Mutating a minibinder against a death-on-curing family protein

The target was a DOC (death-on-curing) family protein from Campylobacterales. Its binding site lay mostly on helices, with a short loop at one side, and combined nonpolar patches with charged side chains.

Target sequence: MFYLDLQTAVEIHDEILEITQGLRGYNCTSLGYLQSALNNIQNDIYYPAFESKLAHLVFSCVKFHPFVDGNKRTAVYLAIHFLKLNDKPISADCEKFFEPLVLDIATDKINKKQLEIILAEYLQKLD

Starting binder, 64 residues: SNFPPEMTLILLSIAGVEIRKDLKEGAVKPSQLEEVLESVAEEFKEDIDPNEAIQIMKKEIALQ

Predicted structure:
């Protein structure tokens, strides 16, 4: 298992906002919650399956709002990067899959358990 | 094109961030850098000119 750290997550966020001409910046308290999520998913006792780790990462970035702008888009690309780090294939379909999901998380249409189920099914299709 | 243009730019920038980290940690040696850049650029050859892809990644690596 390969994991990303907070420094890399912030750098990915900053690049996304530079490319999309958005406002960079972060909330220190909420960024601390993202740091905790990135550390906690490394613990297989609490997050034994890859989809559990991925769900917690994405859910945390959307719900804790660590950044001033672009939390949903950052969550999409952190998910894509986490997949790539762990040898999952990446295509344009990845963005099309994650974009509506992060919107549904942000609008409370799905909870983290529902997200895990959706991601488990998605990951099975990547094989 | 396999990737939308904005997605291509973001993915190449992320690749540059990871290569910079690999250089700093010693996982990639400076003598290997051009080969690594060319390998990543080849993955995106249908989406962007390989020389442009390399320049995007080099910008992230801060190589002068």
């Amino acid at each position: 298992m390969f994991y990303l750290d907070l420094q890399t997550a912030v750098e990915i966020h900053d690049e996304i906002l530079e490319i999309t001409q958005g406002l960079r910046g972060y909330n220190c308290t909420s960024l601390g919650y993202l740091q905790s999520a990135l550390n906690n998913i490394q613990n297989d006792i609490y997050y034994p399956a890859f989809e559990s780790k991925l769900a917690h990462l994405v859910f945390s970035c959307v719900k804790f709002h660590p950044f001033v702008d672009g939390n949903k888009r950052t969550a999409v690309y952190l998910a894509i990067h986490f997949l790539k780090l762990n040898d999952k294939p990446i295509s344009a379909d990845c963005e099309k899959f994650f974009e509506p999901l992060v919107l549904d998380i942000a609008t409370d249409k799905i909870n983290k358990k529902q997200l895990e189920i959706i991601l488990a099914e998605y990951l099975q299709k990547l094989d | 094109s396999n990737f939308p243009p904005e997605m291509t730019l973001i993915l190449l920038s992320i690749a540059g961030v990871e290569i910079r980290k690999d250089l700093k940690e010693g996982a990639v040696k400076p003598s290997q850098l051009e080969e690594v850049l060319e390998s990543v650029a080849e993955e995106f050859k249908e989406d962007i000119d390989p020389n442009e892809a390399i320049q995007i990644m080099k910008k992230e690596i801060a190589l002068q």

Every structure and binding outcome described here was computed, with no laboratory measurement behind it.

The binder made most of its contacts through its first helix, where M7, I10, L11 and I14 gathered around target Y77 and charged residues paired with opposite charges on the target. Each trial mutated the parent sequence, meaning the best binder up to that point, and was judged against it.

1. E6R was predicted to be very harmful. In the parent sequence, E6 on the first helix formed a salt bridge with target R73 and rested against target T20. The variant could not be placed on the target with confidence, plausibly because arginine turned an attraction into a repulsion between positive charges.

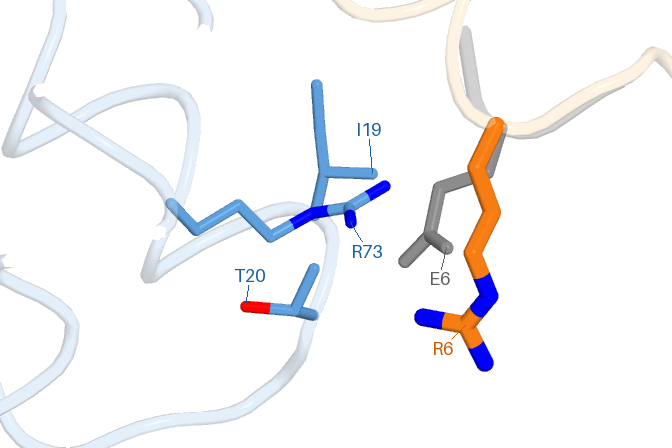
E6R near target I19, T20 and R73, overlaid on the parent's pose, with the old side chain gray, the new one orange and target residues blue. In every panel, a dashed line is a polar contact in that particular model; the text follows the consensus of the predictions, so the two can differ.

2. E6D/M7A/Q55E was computed to be strongly unfavorable. It shortened the acid that paired with target R73 and removed most of the methionine lying against target Y77, A92 and E95. Binder Q55, on the third helix, had no consistent partner. No reliable complex emerged, and this trial could not separate the three effects.

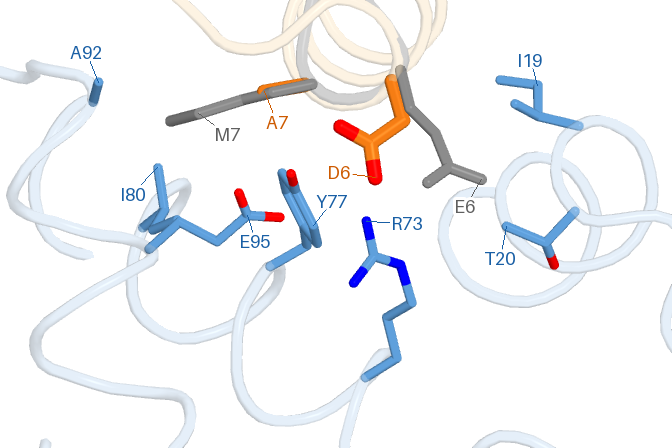
M7A and E6D overlaid on the parent's pose, near target R73, Y77, A92 and E95.

3. For V17Y, the prediction was very unfavorable. Binder V17, on the first helix, had sat against target E11, whereas the variant had no dependable placement. Tyrosine is much larger than valine, so its ring may have needed more room than the facing helices allowed.

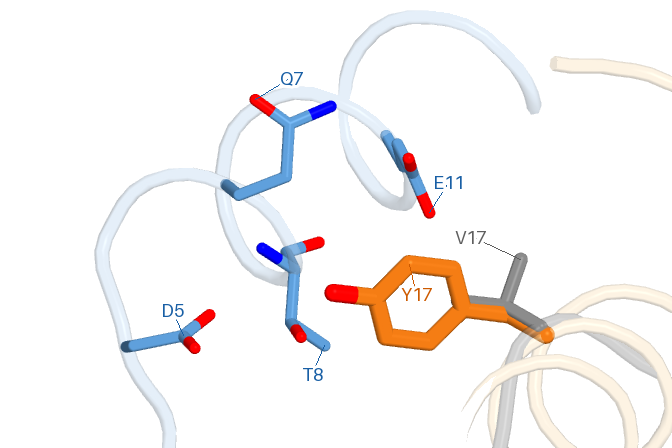
V17Y overlaid on the parent's pose, near target D5, Q7, T8 and E11.

4. Together, I10Y/L11I were predicted to be highly harmful. Binder I10 had nestled among target I16, I19 and Y77, and binder L11 had also touched that tyrosine. A bulky ring at position 10, or branching closer to the backbone at 11, could have spoiled this fit, but the new arrangement was too uncertain to tell.

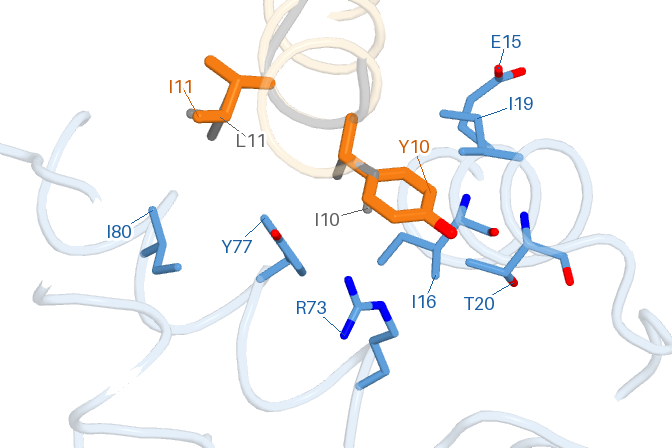
I10Y and L11I overlaid on the parent's pose, near target I16, I19 and Y77.

5. L11A/E60K was computed to be very unfavorable. Binder E60, on the third helix, lay close to the like charge of target E15, so lysine was chemically reasonable there. Alanine, however, removed much of the leucine that met target Y77. That loss may have dominated, although neither mutation was isolated and the modelled complex was unreliable.

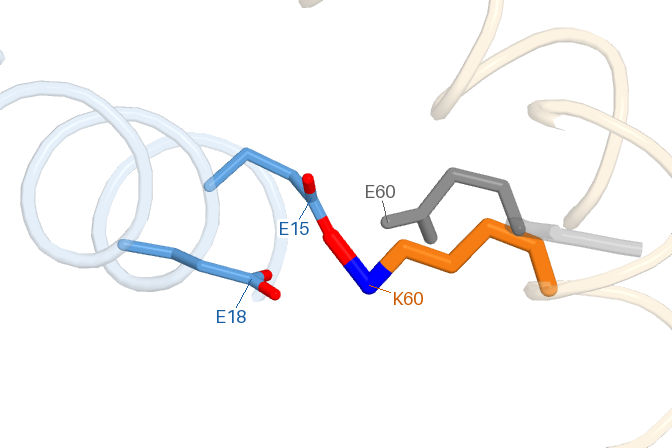
E60K beside target E15 and E18.

6. The pair F3Q/V17T was predicted to do great harm. Binder F3 had reached from a loop to target I90, S91 and A92, while binder V17 met target E11. Both replacements were more polar, and burying polar groups is costly without hydrogen-bond partners. This might explain why no clear binding mode remained.

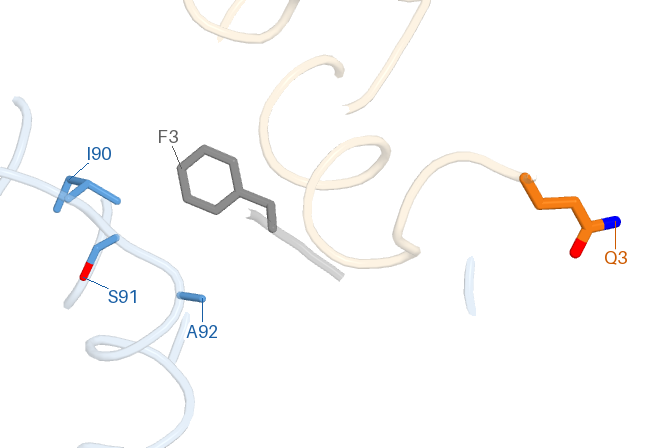
F3Q overlaid on the parent's pose, near target I90, S91 and A92.

7. M7Y was computed to be strongly unfavorable. The binder's flexible methionine had fitted between target Y77, A92 and E95, but with tyrosine the binder's position became uncertain. A rigid, broad ring probably could not follow the same path.

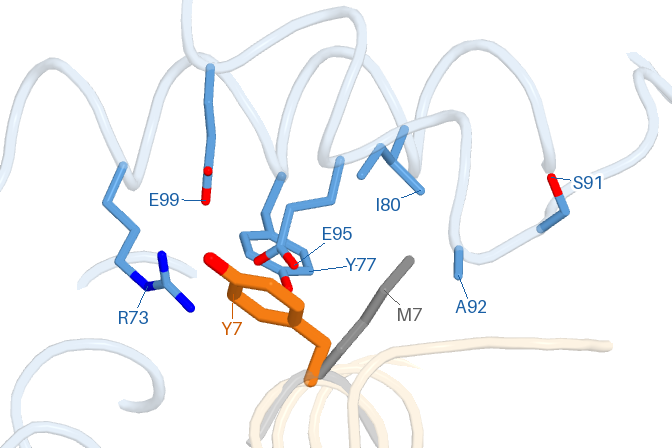
M7Y overlaid on the parent's pose, near target Y77, A92 and E95.

8. With L11E/I14V/R20K, the predicted effect was very harmful. Glutamate put a charge where leucine had met target Y77, and valine trimmed the side chain touching target I12, Y77 and H81. Lysine kept the charge that paired with target E11, but with less reach. Any of these could have mattered, and there was no trustworthy structure to distinguish them.

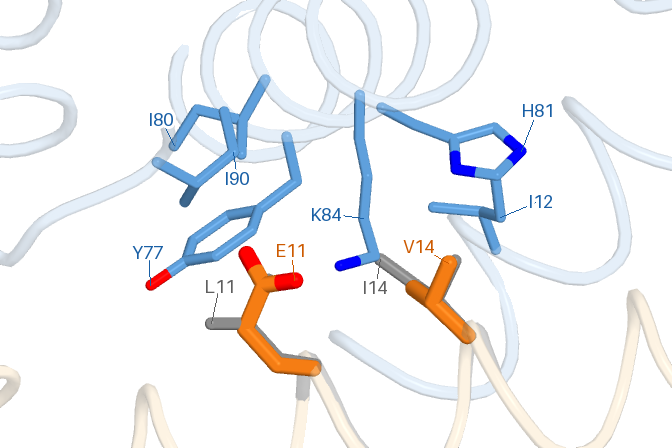
I14V and L11E overlaid on the parent's pose, near target I12, Y77 and H81.

9. E6D alone was predicted to be highly harmful. Aspartate kept the negative charge, yet the binder lost its well-defined placement. Being one carbon shorter than glutamate, it may have failed to reach target R73. Even a conservative mutation can upset the geometry of a salt bridge.

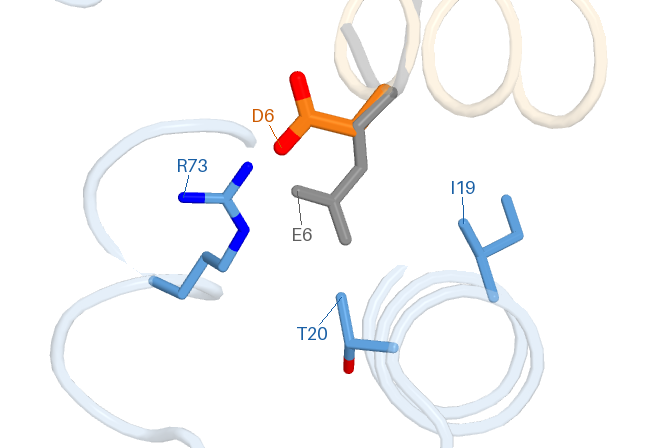
E6D overlaid on the parent's pose, near target I19, T20 and R73.

10. S13R/E18Q/K59Y was computed to be very unfavorable. Binder S13 had touched target E15, binder E18 had hydrogen-bonded to target H81, and binder K59 on the third helix had only grazed target E18. The variant gave no credible complex, and the old contacts did not reveal which mutation was responsible.

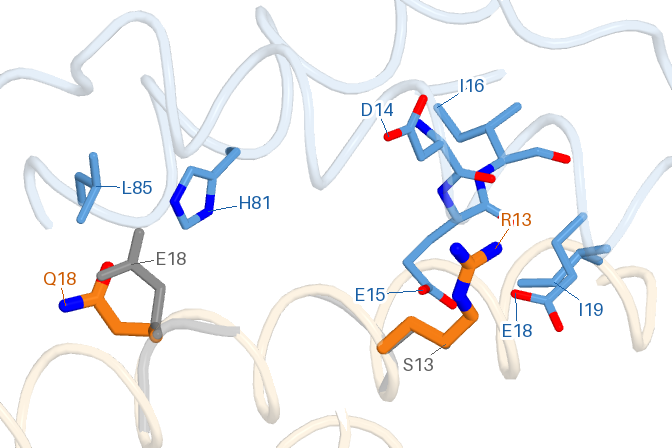
E18Q and S13R overlaid on the parent's pose, near target E15, E18, I19 and H81.

11. On its own, M7A was predicted to be severely harmful. Alanine was presumably too small to fill the space between target Y77, A92 and E95, and the binding mode became unclear. Both first-helix mutations of trial 2 had thus been enough, individually, to cause a large predicted loss.

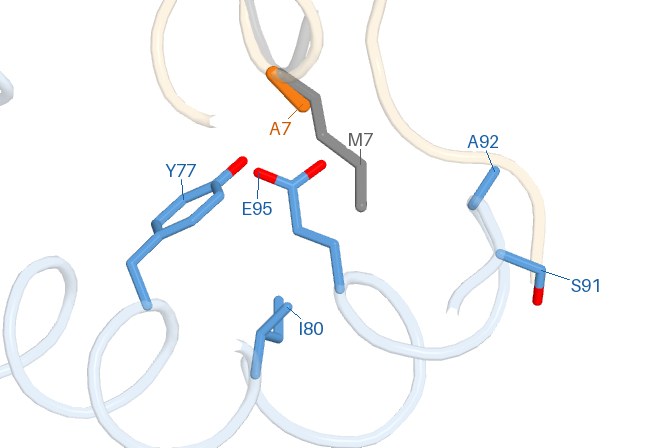
M7A overlaid on the parent's pose, near target Y77, A92 and E95.

12. The computed result for I10N/S13R was strongly unfavorable. Asparagine brought a polar amide to the largely nonpolar patch of target I16, I19 and Y77, while arginine replaced the small serine next to target E15. Lost hydrophobic packing was a plausible cause, but with paired mutations and no dependable structure it remained an inference.

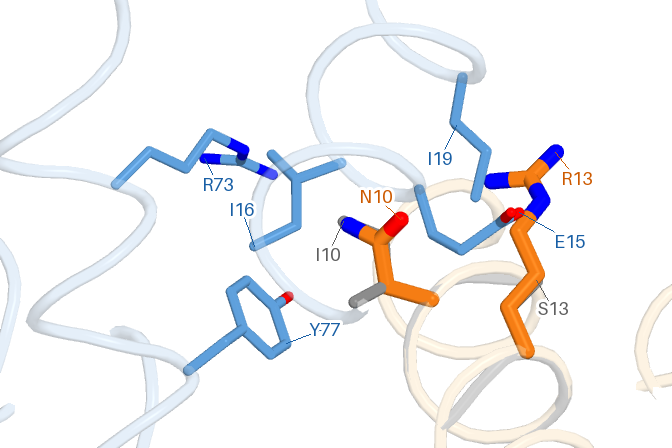
I10N and S13R overlaid on the parent's pose, near target E15, I16, I19 and Y77.

13. M7F was predicted to be very harmful. Phenylalanine kept a nonpolar side chain at the position facing target Y77, A92 and E95, yet the binder could not be placed reliably. Alongside the tyrosine and alanine results, this suggested that methionine's length and flexibility mattered as well as its hydrophobicity.

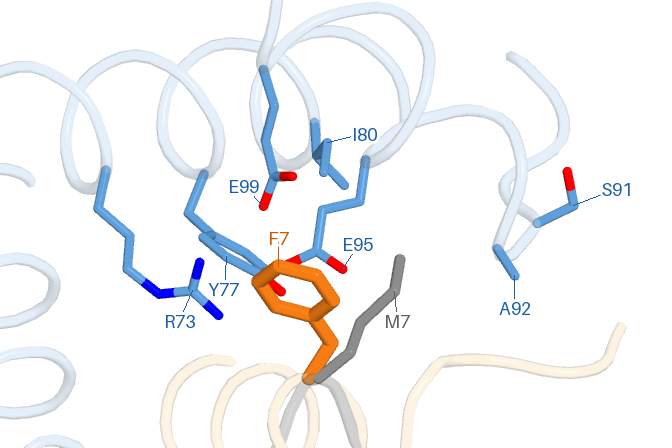
M7F overlaid on the parent's pose, near target Y77, I80, A92 and E95.

14. E6L/E18N was computed to be unfavorable. The binder sat differently on the target. Its position 6 left target R73 and T20 to lie against target E11 and I12, with a backbone hydrogen bond to target E15. Its position 18 exchanged target H81 for a hydrogen bond to the backbone of target D93. These new contacts apparently did not repay the loss of the old ones.

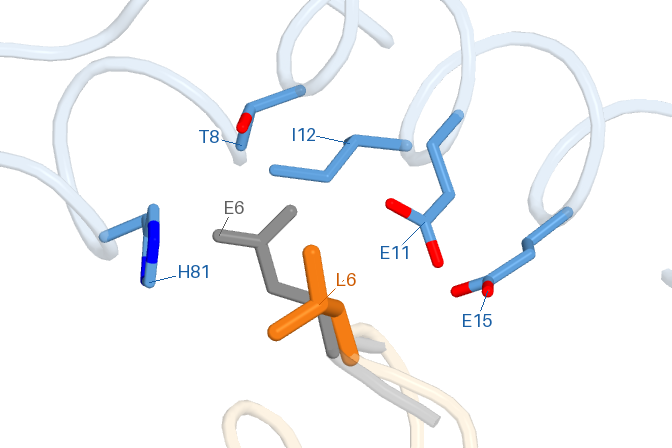
E6L near target E11, I12 and E15, with the old binder overlaid on the new pose.

15. E6R/L9V/L11Y was predicted to be highly harmful. Besides reversing the charge opposite target R73, it shortened the leucine touching target I19 and enlarged the one touching target Y77. No convincing complex resulted. E6R had been very damaging alone, so little could be learned about its companions.

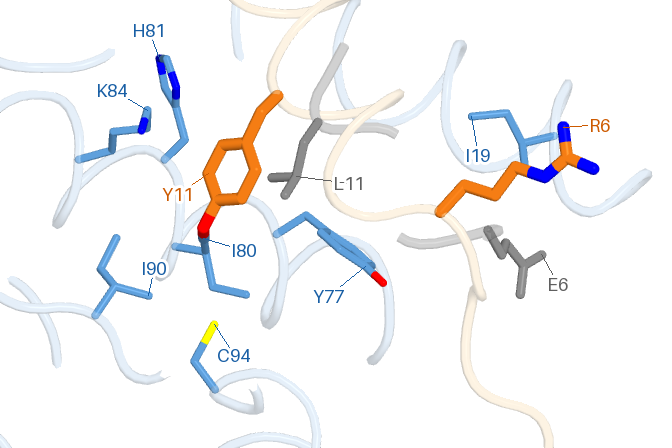
E6R and L11Y with target I19, Y77, I80 and H81.

16. For E6Q, the computed effect was strongly unfavorable. Glutamine matched glutamate's length but lacked the charge for a salt bridge with target R73, and the binder's placement became doubtful. Read with the other variants at position 6, this implied that the original binding mode needed both charge and reach. The starting design remained the parent sequence.

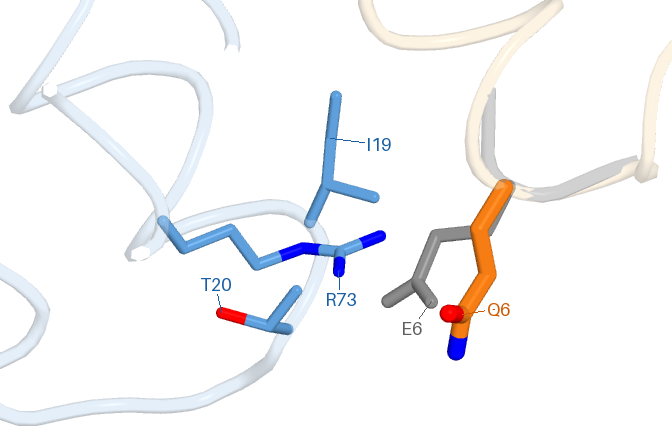
E6Q overlaid on the parent's pose, near target I19, T20 and R73.

17. L63K was predicted to be very helpful, and the variant became the parent sequence. Leucine, in the loop at the binder's C-terminal end, had made no lasting contact, whereas lysine formed salt bridges with target E15 and E18. These acids lay about a helical turn apart, where one long, positively charged side chain could reach both. The new pairing seemed to far outweigh the lost contact between binder E6 and target T20.

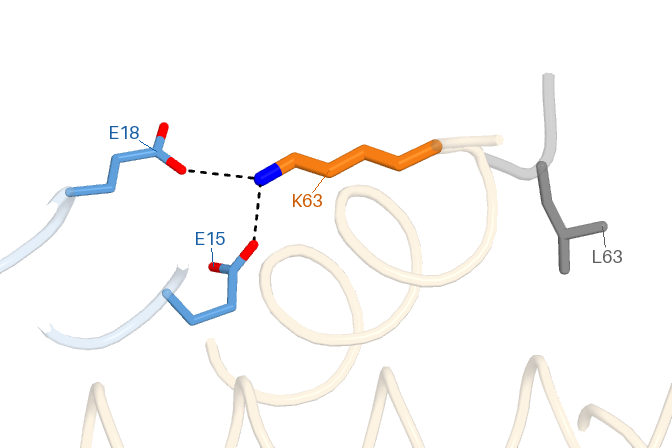
L63K beside target E15 and E18, with the old binder overlaid on the new pose.

18. E18Q/K24R, added to the parent carrying L63K, was computed to be favorable, and both mutations were kept. Binder Q18 preserved the hydrogen bond and packing with target H81, so that contact did not require a charge. Binder R24 just brushed target Q7, where lysine had had no regular partner. Elsewhere, binder M7 lost touch with target A92, binder I10 with target I16, and binder K21 lost its salt bridge to target D5, which now lay near the like charge of binder E25. The contacts did not explain the gain, and neither mutation could be credited alone.

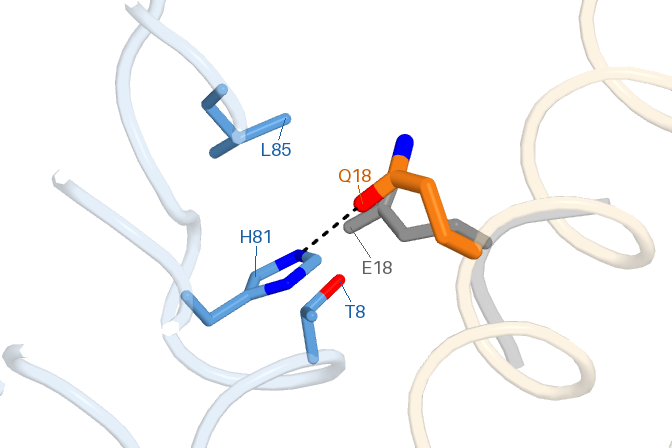
E18Q with target T8, H81 and L85.

19. T8L/S13R/E60V was predicted to be helpful, and all three mutations were carried forward. Binder S13 had merely touched target E15, whereas R13 lay along target E15 and I19 and formed salt bridges with target E15 and E18. Binder V60 kept its contact with target E15 without bringing a negative charge next to it. Binder position 8 had no stable contact before or after. Binder M7 and I10 also regained target A92 and I16, respectively, and binder E6 now touched target I19. Better charge matching was a likely reason for the gain, though no mutation was isolated. S13R had also appeared in trials 10 and 12, a reminder that a losing combination does not rule out each of its members.

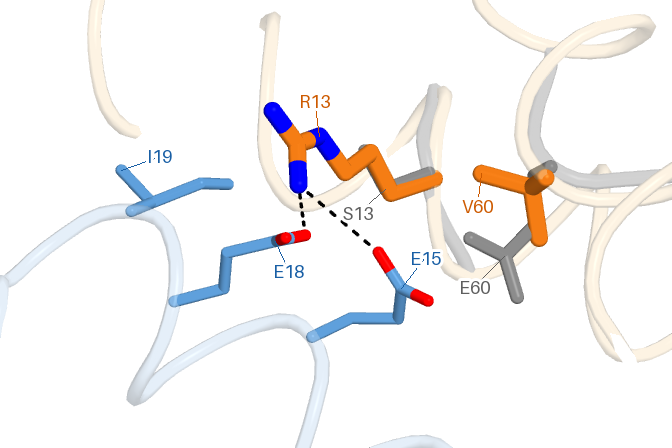
S13R and E60V with target E15, E18 and I19.

The best design was the variant from trial 19, which carried T8L/S13R/E18Q/K24R/E60V/L63K and was computed to be far more favorable than the start, with a confidently modelled interface.

Final sequence: SNFPPEMLLILLRIAGVQIRKDLREGAVKPSQLEEVLESVAEEFKEDIDPNEAIQIMKKVIAKQ

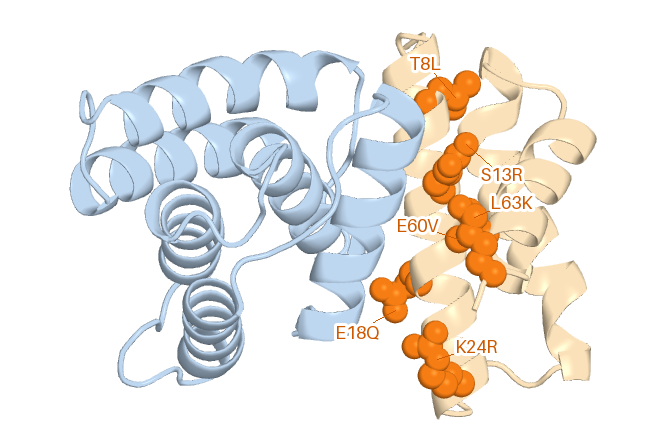
The whole final complex, with the target pale blue, the binder pale orange and side chains that differ from the start as orange spheres.

Against this target, the predictions favored a nonpolar face on the binder's first helix. Binder M7, I10, L11 and I14 surrounded target Y77, flanked by binder L9 on target I19 and binder F3 on target I90 to A92. The clearest preferences were for methionine over alanine or an aromatic ring at position 7, compact valine over tyrosine at 17, and glutamate at 6, opposite target R73. Binder positions 3, 9, 10, 11 and 14 were changed only in combinations, so their individual needs were less certain.

Around that face, the predictions favored complementary charge. Target E15 and E18 were best met by lysine at binder position 63, the only gain traced to a single mutation, joined by arginine at 13 and an uncharged residue at 60. In the final model, binder R20 and R24 paired with target E11, binder E43 paired with target K84, and binder Q18 hydrogen-bonded to target H81. The changes to avoid were shortening, neutralizing or reversing binder E6, and putting much bulkier or smaller side chains, or probably more polar ones, into the closely fitted nonpolar face.